# Shaping a nanobody against Psb28

Psb28 is a small protein associated with photosystem II, here taken from Prochlorococcus marinus. Its site for this nanobody comprised a strand, a helix face and nearby loops.

Target sequence: MSSSKINPAIQFYEGVDETAIPEIRLTRSKDGKTGQAIFVFQKPDALSEATTGDITGMTLIDDEGALKTREVKARFLNGEPSAIEATYTWKTESDFERFMRFAERYAKKNGLGYSSK

Starting nanobody: EVQLVESGGGLVQPGGSLRLSCAASGFTFRLWYMSWVRQAPGKGLEWVAVINWGGSSTDYVDSVKGRFTISRDNAKKSLYLQMNSLRAEDTAVYYCARGLTGPNPFLYDDSDVRGQGTLVTVSS

A model of the two together, with the target as the first chain:
């Protein structure tokens, strides 16, 4: 039957939710129609010594399905992996709107609100 | 060519109300979340409120929750801030801003645009 209400999640391995919360920076054209989101995960679960697979991408999951990118790179500090940087690119207004619905759902699920800087 | 023009500021008594407006032009308004930010005399910018593309999701800095309401009209390309129960500490220049600044702490939009601002003075 209806089996699932899919909680918003980010995965580097199929079926394994990443618990580190990324910092996301948008770089958009002036009209906002094209651009990219750059995710940075500090010390994510996906880089722990307990993991056995290679990271070949990042999947963003919510009730509408999955968004995927293969633009994933490890960052190193003193020869040890310390962060993952992933880039999600959109080319249309519709793709941007879909991405932002994910981002909004993810933020709500994780209790992310206003932060003074 | 991108422009944001604020209006509706003025002098008001504590406990009073004001409604700020922001007219947008030069971009596809409906594709942008919109924000209000403010700057009190001698202080830095403070994020006040944000609203998503359709207006179904809003968030506020704690100090204004329950008193301020952000809204938008995509057909008129306009953003609004209804400010009720105003206090002296709400005195500031209020700016309409395009993009997300601060209300979603994991997501930043480097293409911020702000208007010139409208002054709100709350004085007893």
């Amino acid at each position: 039957m209806s089996s699932s209400k899919i909680n918003p999640a980010i995965q580097f391995y199929e079926g394994v939710d990443e618990t580190a919360i990324p910092e996301i920076r948008l770089t958009r054209s002036k009209d906002g129609k094209t651009g990219q989101a750059i995710f940075v995960f500090q010390k994510p679960d996906a880089l722990s010594e307990a993991t056995t697979g290679d990271i070949t991408g990042m999947t963003l999951i919510d009730d509408e399905g999955a968004l995927k990118t293969r633009e994933v790179k490890a960052r190193f500090l003193n020869g040890e992996p310390s962060a993952i940087e992933a880039t999600y690119t959109w080319k249309t207004e519709s793709d941007f709107e879909r991405f932002m619905r994910f981002a909004e759902r993810y933020a709500k699920k994780n209790g992310l609100g206003y932060s003074s800087k | 060519e991108v422009q944001l023009v604020e209006s509706g500021g003025g002098l008001v008594q504590p406990g009073g109300s004001l409604r700020l407006s922001c007219a947008a032009s030069g971009f596809t308004f409906r594709l942008w979340y919109m924000s209000w930010v403010r700057q009190a005399p001698g202080k830095g910018l403070e994020w006040v409120a944000v609203i998503n593309w359709g207006g179904s999701s809003t968030d506020y800095v704690d100090s204004v929750k329950g008193r301020f309401t952000i809204s938008r009209d995509n057909a008129k390309k306009s953003l609004y801030l209804q400010m009720n129960s105003l206090r002296a500490e709400d005195t500031a220049v209020y700016y309409c801003a395009r993009g997300l600044t601060g209300p979603n702490p994991f997501l930043y939009d480097d293409s911020d645009v702000r208007g010139q601002g409208t002054l709100v003075t709350v004085s007893s």

All structures and outcomes here were computed with a structural model and remain unverified by measurement. Numbering runs sequentially along each chain, without an antibody scheme. Each nanobody mutant was built on and compared with the working design, the best so far.

## CDR3 along the target strand

The first mutant had phenylalanine in place of Arg98 and tryptophan in place of Asp109. Arg98 had hydrogen-bonded to the backbone of target Lys30, while Asp109 had touched target Leu26 and formed a salt bridge with target Arg28. The predicted effect on binding was neutral, so the starting design stayed. The mutant could not be placed reliably on the target, leaving the result unexplained.

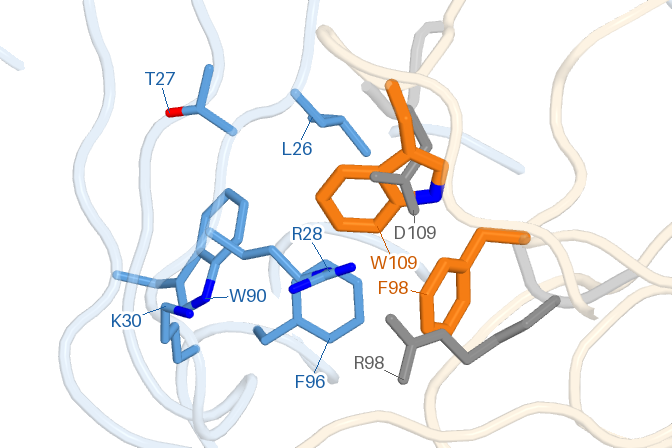
Phenylalanine in place of Arg98 and tryptophan in place of Asp109, with old side chains gray, new ones orange, and target residues including Arg28 and Lys30 blue. Throughout, dashed lines are the polar contacts of just the one model drawn; some don't hold up in repeat predictions, and the text doesn't count them.

Next came isoleucine in place of Tyr108, which lay against target Glu23 and Arg25 and made backbone hydrogen bonds with target Ile24 and Leu26. This mutant showed unchanged predicted binding and was set aside. Isoleucine preserved those contacts, suggesting that the ring was dispensable.

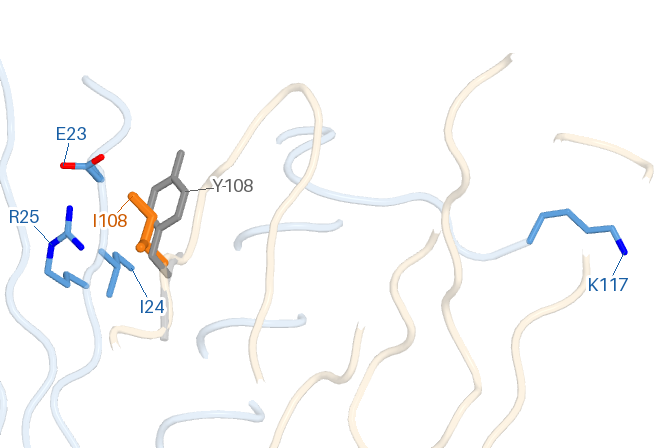
Isoleucine in place of Tyr108, with target Glu23, Ile24 and Arg25.

Tryptophan went in place of Phe106, which sat among target Ile21, Pro22, Ile24, Tyr106, Ala107 and Leu112. Under this mutation, predicted affinity rose, and the mutant became the working design. Tryptophan kept the backbone bond to target Ile24 and traded target Ile21 and Pro22 for Ala103. Its larger ring probably filled the hydrophobic space between strand and helix better.

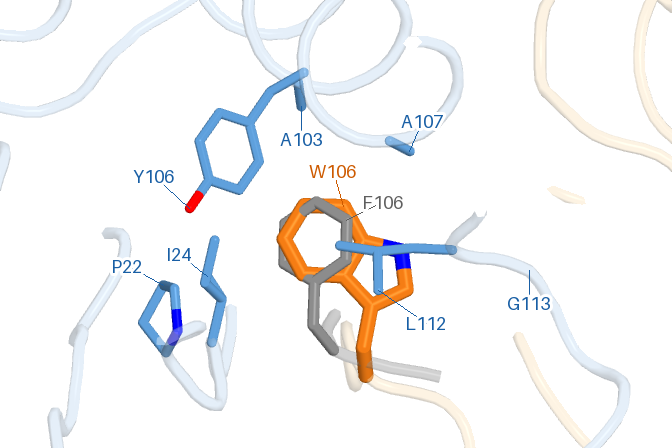
Tryptophan in place of Phe106, with target Ile24, Ala103, Ala107 and Leu112.

## CDR1 and its neighboring loops

Histidine was tried in place of Tyr33, which at this stage touched and hydrogen-bonded to target Tyr114. In the model, this seemed to help binding, and it was kept. Histidine still touched Tyr114, without the hydrogen bond, and binder Ser57 now reached it too. The smaller ring may have let that tyrosine settle against the nanobody.

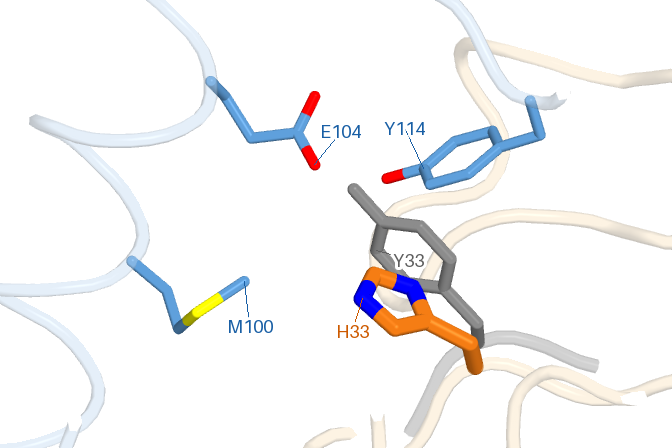
Histidine in place of Tyr33, with target Met100, Glu104 and Tyr114.

One mutant combined phenylalanine in place of Trp32, asparagine in place of Ser57, phenylalanine in place of Leu107 and arginine in place of Tyr108. On the target, the old side chains had touched, respectively, Arg28; Tyr114; Ile24 and Leu26; and Glu23 and Arg25. The prediction, in short, was no change, and none was kept. Phe32 additionally reached target Asp31 and Gly32, and Phe107 target Met100 and Tyr114, while Arg108 lost target Glu23. Gains and losses may have canceled.

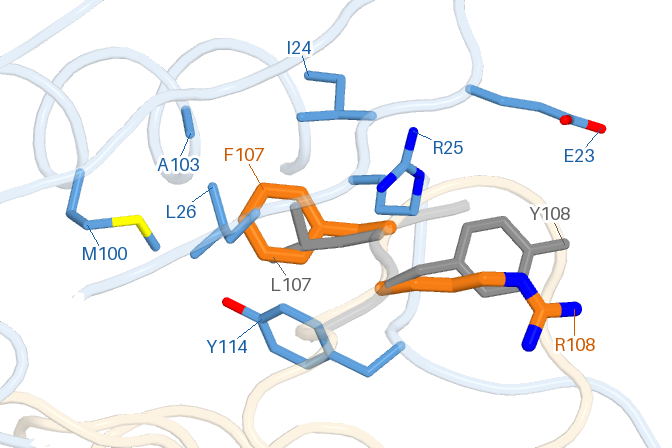
Phenylalanine in place of Leu107 and arginine in place of Tyr108, with target Arg25, Leu26 and Met100.

Phenylalanine was then tested alone in place of Trp32, which rested on target Arg28. Judged against the working design, the effect was a reduction in predicted binding, so tryptophan stayed. Phenylalanine kept that contact and added target Asp31 and Gly32, so touching more did not ensure a benefit. Binder Thr28 lost its hydrogen bond to target Glu93.

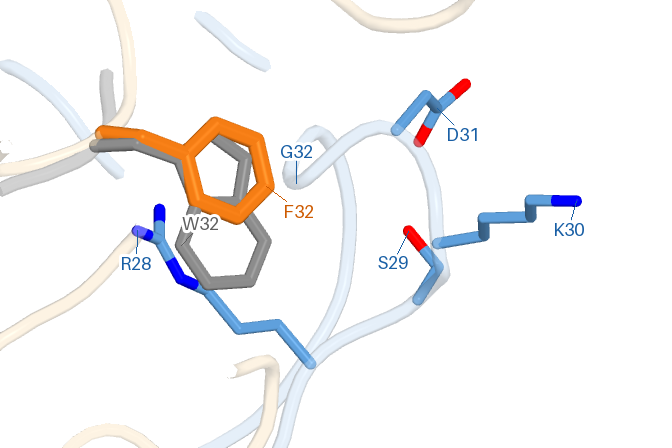
Phenylalanine in place of Trp32, with target Arg28, Asp31 and Gly32.

Leucine in place of Trp32 altered the same contact with target Arg28. This mutant showed about the same computed binding and was not kept. Leucine still touched Arg28, so an aromatic ring appeared unnecessary. The hydrogen bond from binder Thr28 vanished here too, making its loss a poor explanation for the phenylalanine result.

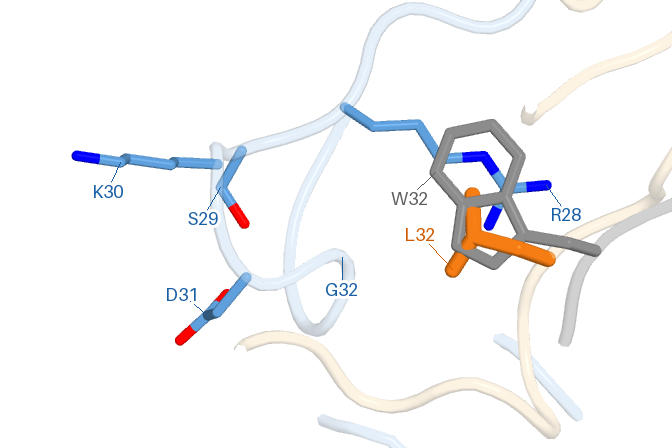
Leucine in place of Trp32, with the target stretch from Arg28 to Gly32.

In CDR3, proline went in place of Thr101, which had no lasting target contact, and tyrosine in place of Pro103, which grazed target Ser115. Under these mutations, predicted affinity fell, and the pair was dropped. Tyr103 met target Lys117 and Pro101 found no stable partner, while binder Leu31 lost target Phe96. Moving a proline may have reshaped the loop, but neither mutation was isolated.

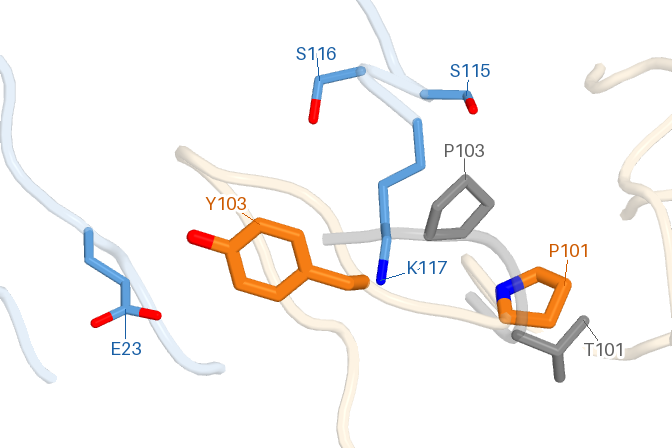
Proline in place of Thr101 and tyrosine in place of Pro103, with target Ser115 and Lys117.

Isoleucine in place of Thr28, which hydrogen-bonded to target Glu93, was paired with phenylalanine in place of Trp32, the neighbor of target Arg28. In short, binding was predicted to worsen, and both were discarded. Ile28 gained a backbone bond to target Asp31 but lacked a hydroxyl for Glu93. Phe32 made the same contacts as it had alone and could have accounted for the decline.

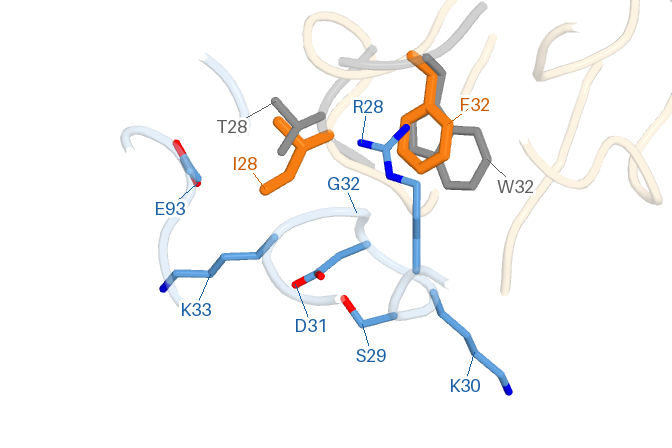
Isoleucine in place of Thr28 and phenylalanine in place of Trp32, with target Arg28, Asp31 and Glu93.

## The helix face and adjoining strand

Another mutant joined leucine in place of Trp53 with phenylalanine in place of both Trp32 and Leu107, and arginine in place of Tyr108. Trp53 had lain across target Glu97, Met100, Arg101 and Glu104, hydrogen-bonding to the last; the others had lined the target strand. In the model, the set seemed to help binding, and all four were carried forward.

Leu53 touched target Phe96 and Met100, and Phe107 added target Phe99 and Met100. Arg108 kept its backbone bonds, though near the like charge of target Arg25. Better hydrophobic packing on the helix was a plausible cause. The earlier four-mutation set had changed Ser57 instead of Trp53, which pointed toward Leu53 without isolating it.

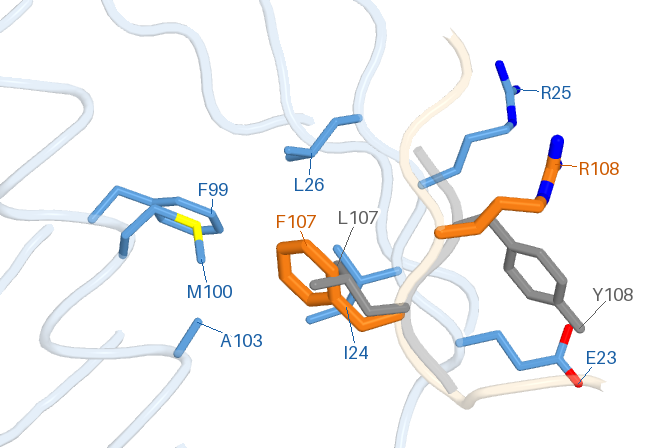
Phenylalanine in place of Leu107 and arginine in place of Tyr108, with target Arg25, Phe99 and Met100.

Glutamate went in place of Thr28, by now bonded to the backbone of target Asp31, and tryptophan in place of Arg108, beside target Arg25. The effect on predicted binding was neutral, and neither was retained. Backbone-to-backbone bonds survived at both positions. Trp108 removed one pairing of like charges while Glu28 created another with target Glu93, possibly an even trade.

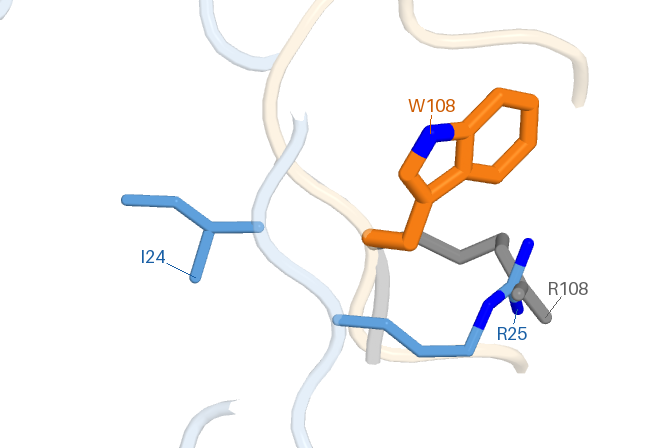
Tryptophan in place of Arg108, with target Ile24 and Arg25.

## Around the target's Tyr114 loop

Asparagine in place of Ser57, which now only brushed target Tyr114, came with proline in place of Thr101, still without a stable partner. This mutant showed slightly improved predicted binding and became the working design. Asn57 lay against Tyr114 and hydrogen-bonded to it, while Pro101 skimmed it. The amide's longer reach may have helped, though the two contributions were not separated.

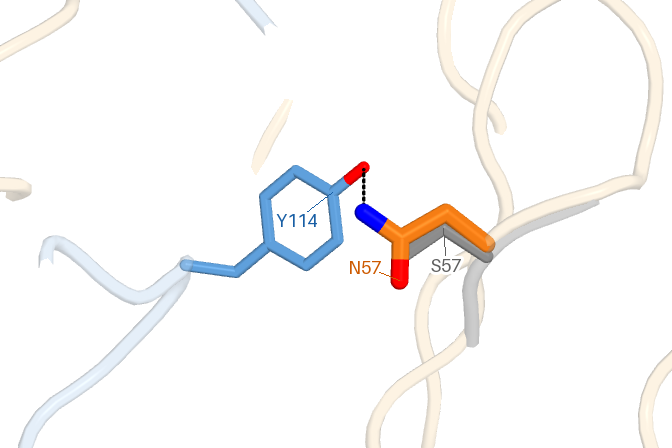
Asparagine in place of Ser57, with target Tyr114.

Phenylalanine returned in place of Trp106, which touched target Ile24, Ala107 and Leu112 and hydrogen-bonded to the backbone of target Gly113. Under this reversal, computed affinity fell, so tryptophan stayed. Phenylalanine recovered its original contacts but had no ring NH to offer Gly113. Both size and hydrogen bonding may have favored tryptophan.

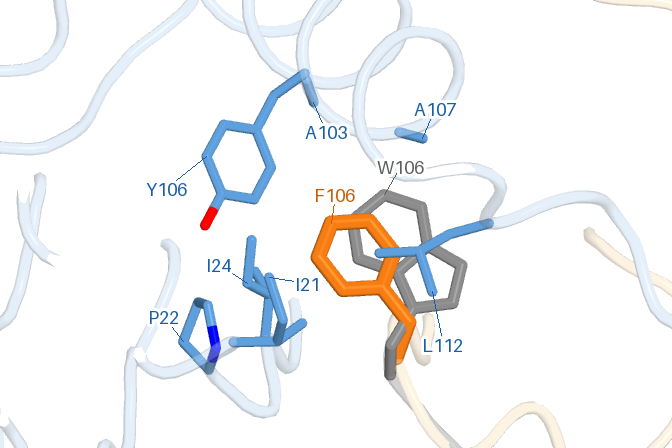
Phenylalanine in place of Trp106, with target Ile24, Ala107 and Leu112.

Proline was tried in place of His33, which rested against target Tyr114. In the model, this seemed to hurt binding greatly, and histidine stayed. Pro33 touched target Met100 instead, binder Asn57 lost its packing against Tyr114, and binder Thr28 and Phe32 lost contacts with target Asp31. Proline's constrained backbone probably distorted CDR1.

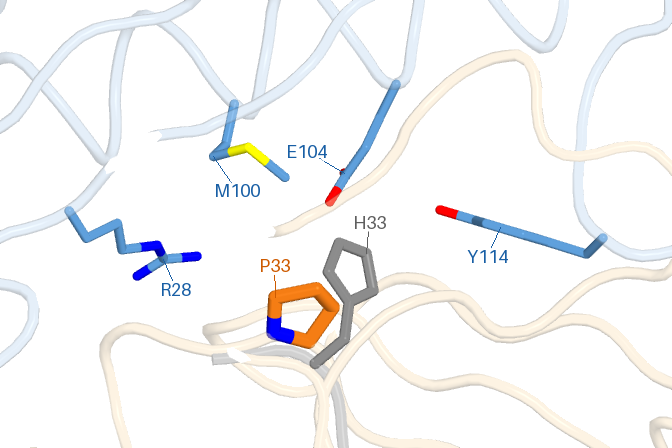
Proline in place of His33, with target Met100 and Tyr114.

## The interface as a whole

The best design carried Phe32, His33, Leu53, Asn57, Pro101, Trp106, Phe107 and Arg108. It was predicted to bind far better than the start, with moderate confidence in its modelled interface.

Final sequence: EVQLVESGGGLVQPGGSLRLSCAASGFTFRLFHMSWVRQAPGKGLEWVAVINLGGSNTDYVDSVKGRFTISRDNAKKSLYLQMNSLRAEDTAVYYCARGLPGPNPWFRDDSDVRGQGTLVTVSS

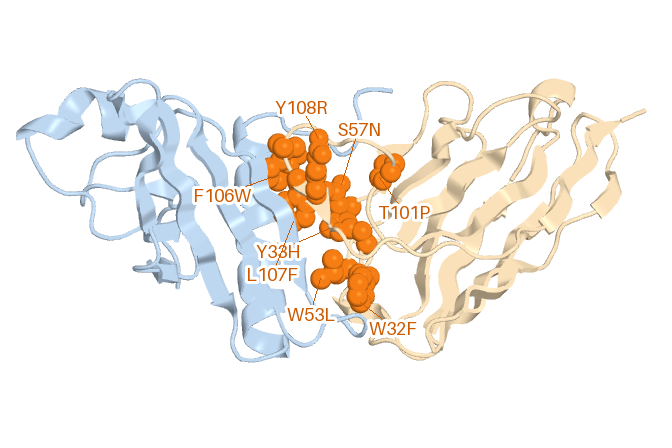
The final complex, with the target pale blue, the nanobody pale orange and its mutated side chains as orange spheres.

The predictions favored a CDR3 whose backbone paired with target Ile24 and Leu26, with tryptophan at binder position 106 between strand and helix. Binder position 108 tolerated varied side chains, while Asp109 and Asp110 formed salt bridges with target Arg28 and Arg25. Hydrophobic residues at binder positions 53 and 107 were favored near target Met100, though only as part of a combination. Around target Tyr114, the preference was for histidine at binder position 33 and, more tentatively, asparagine at 57. The binder changes to avoid, by these predictions, were proline at 33, phenylalanine at 106, phenylalanine at 32 on its own, and proline at 101 paired with tyrosine at 103.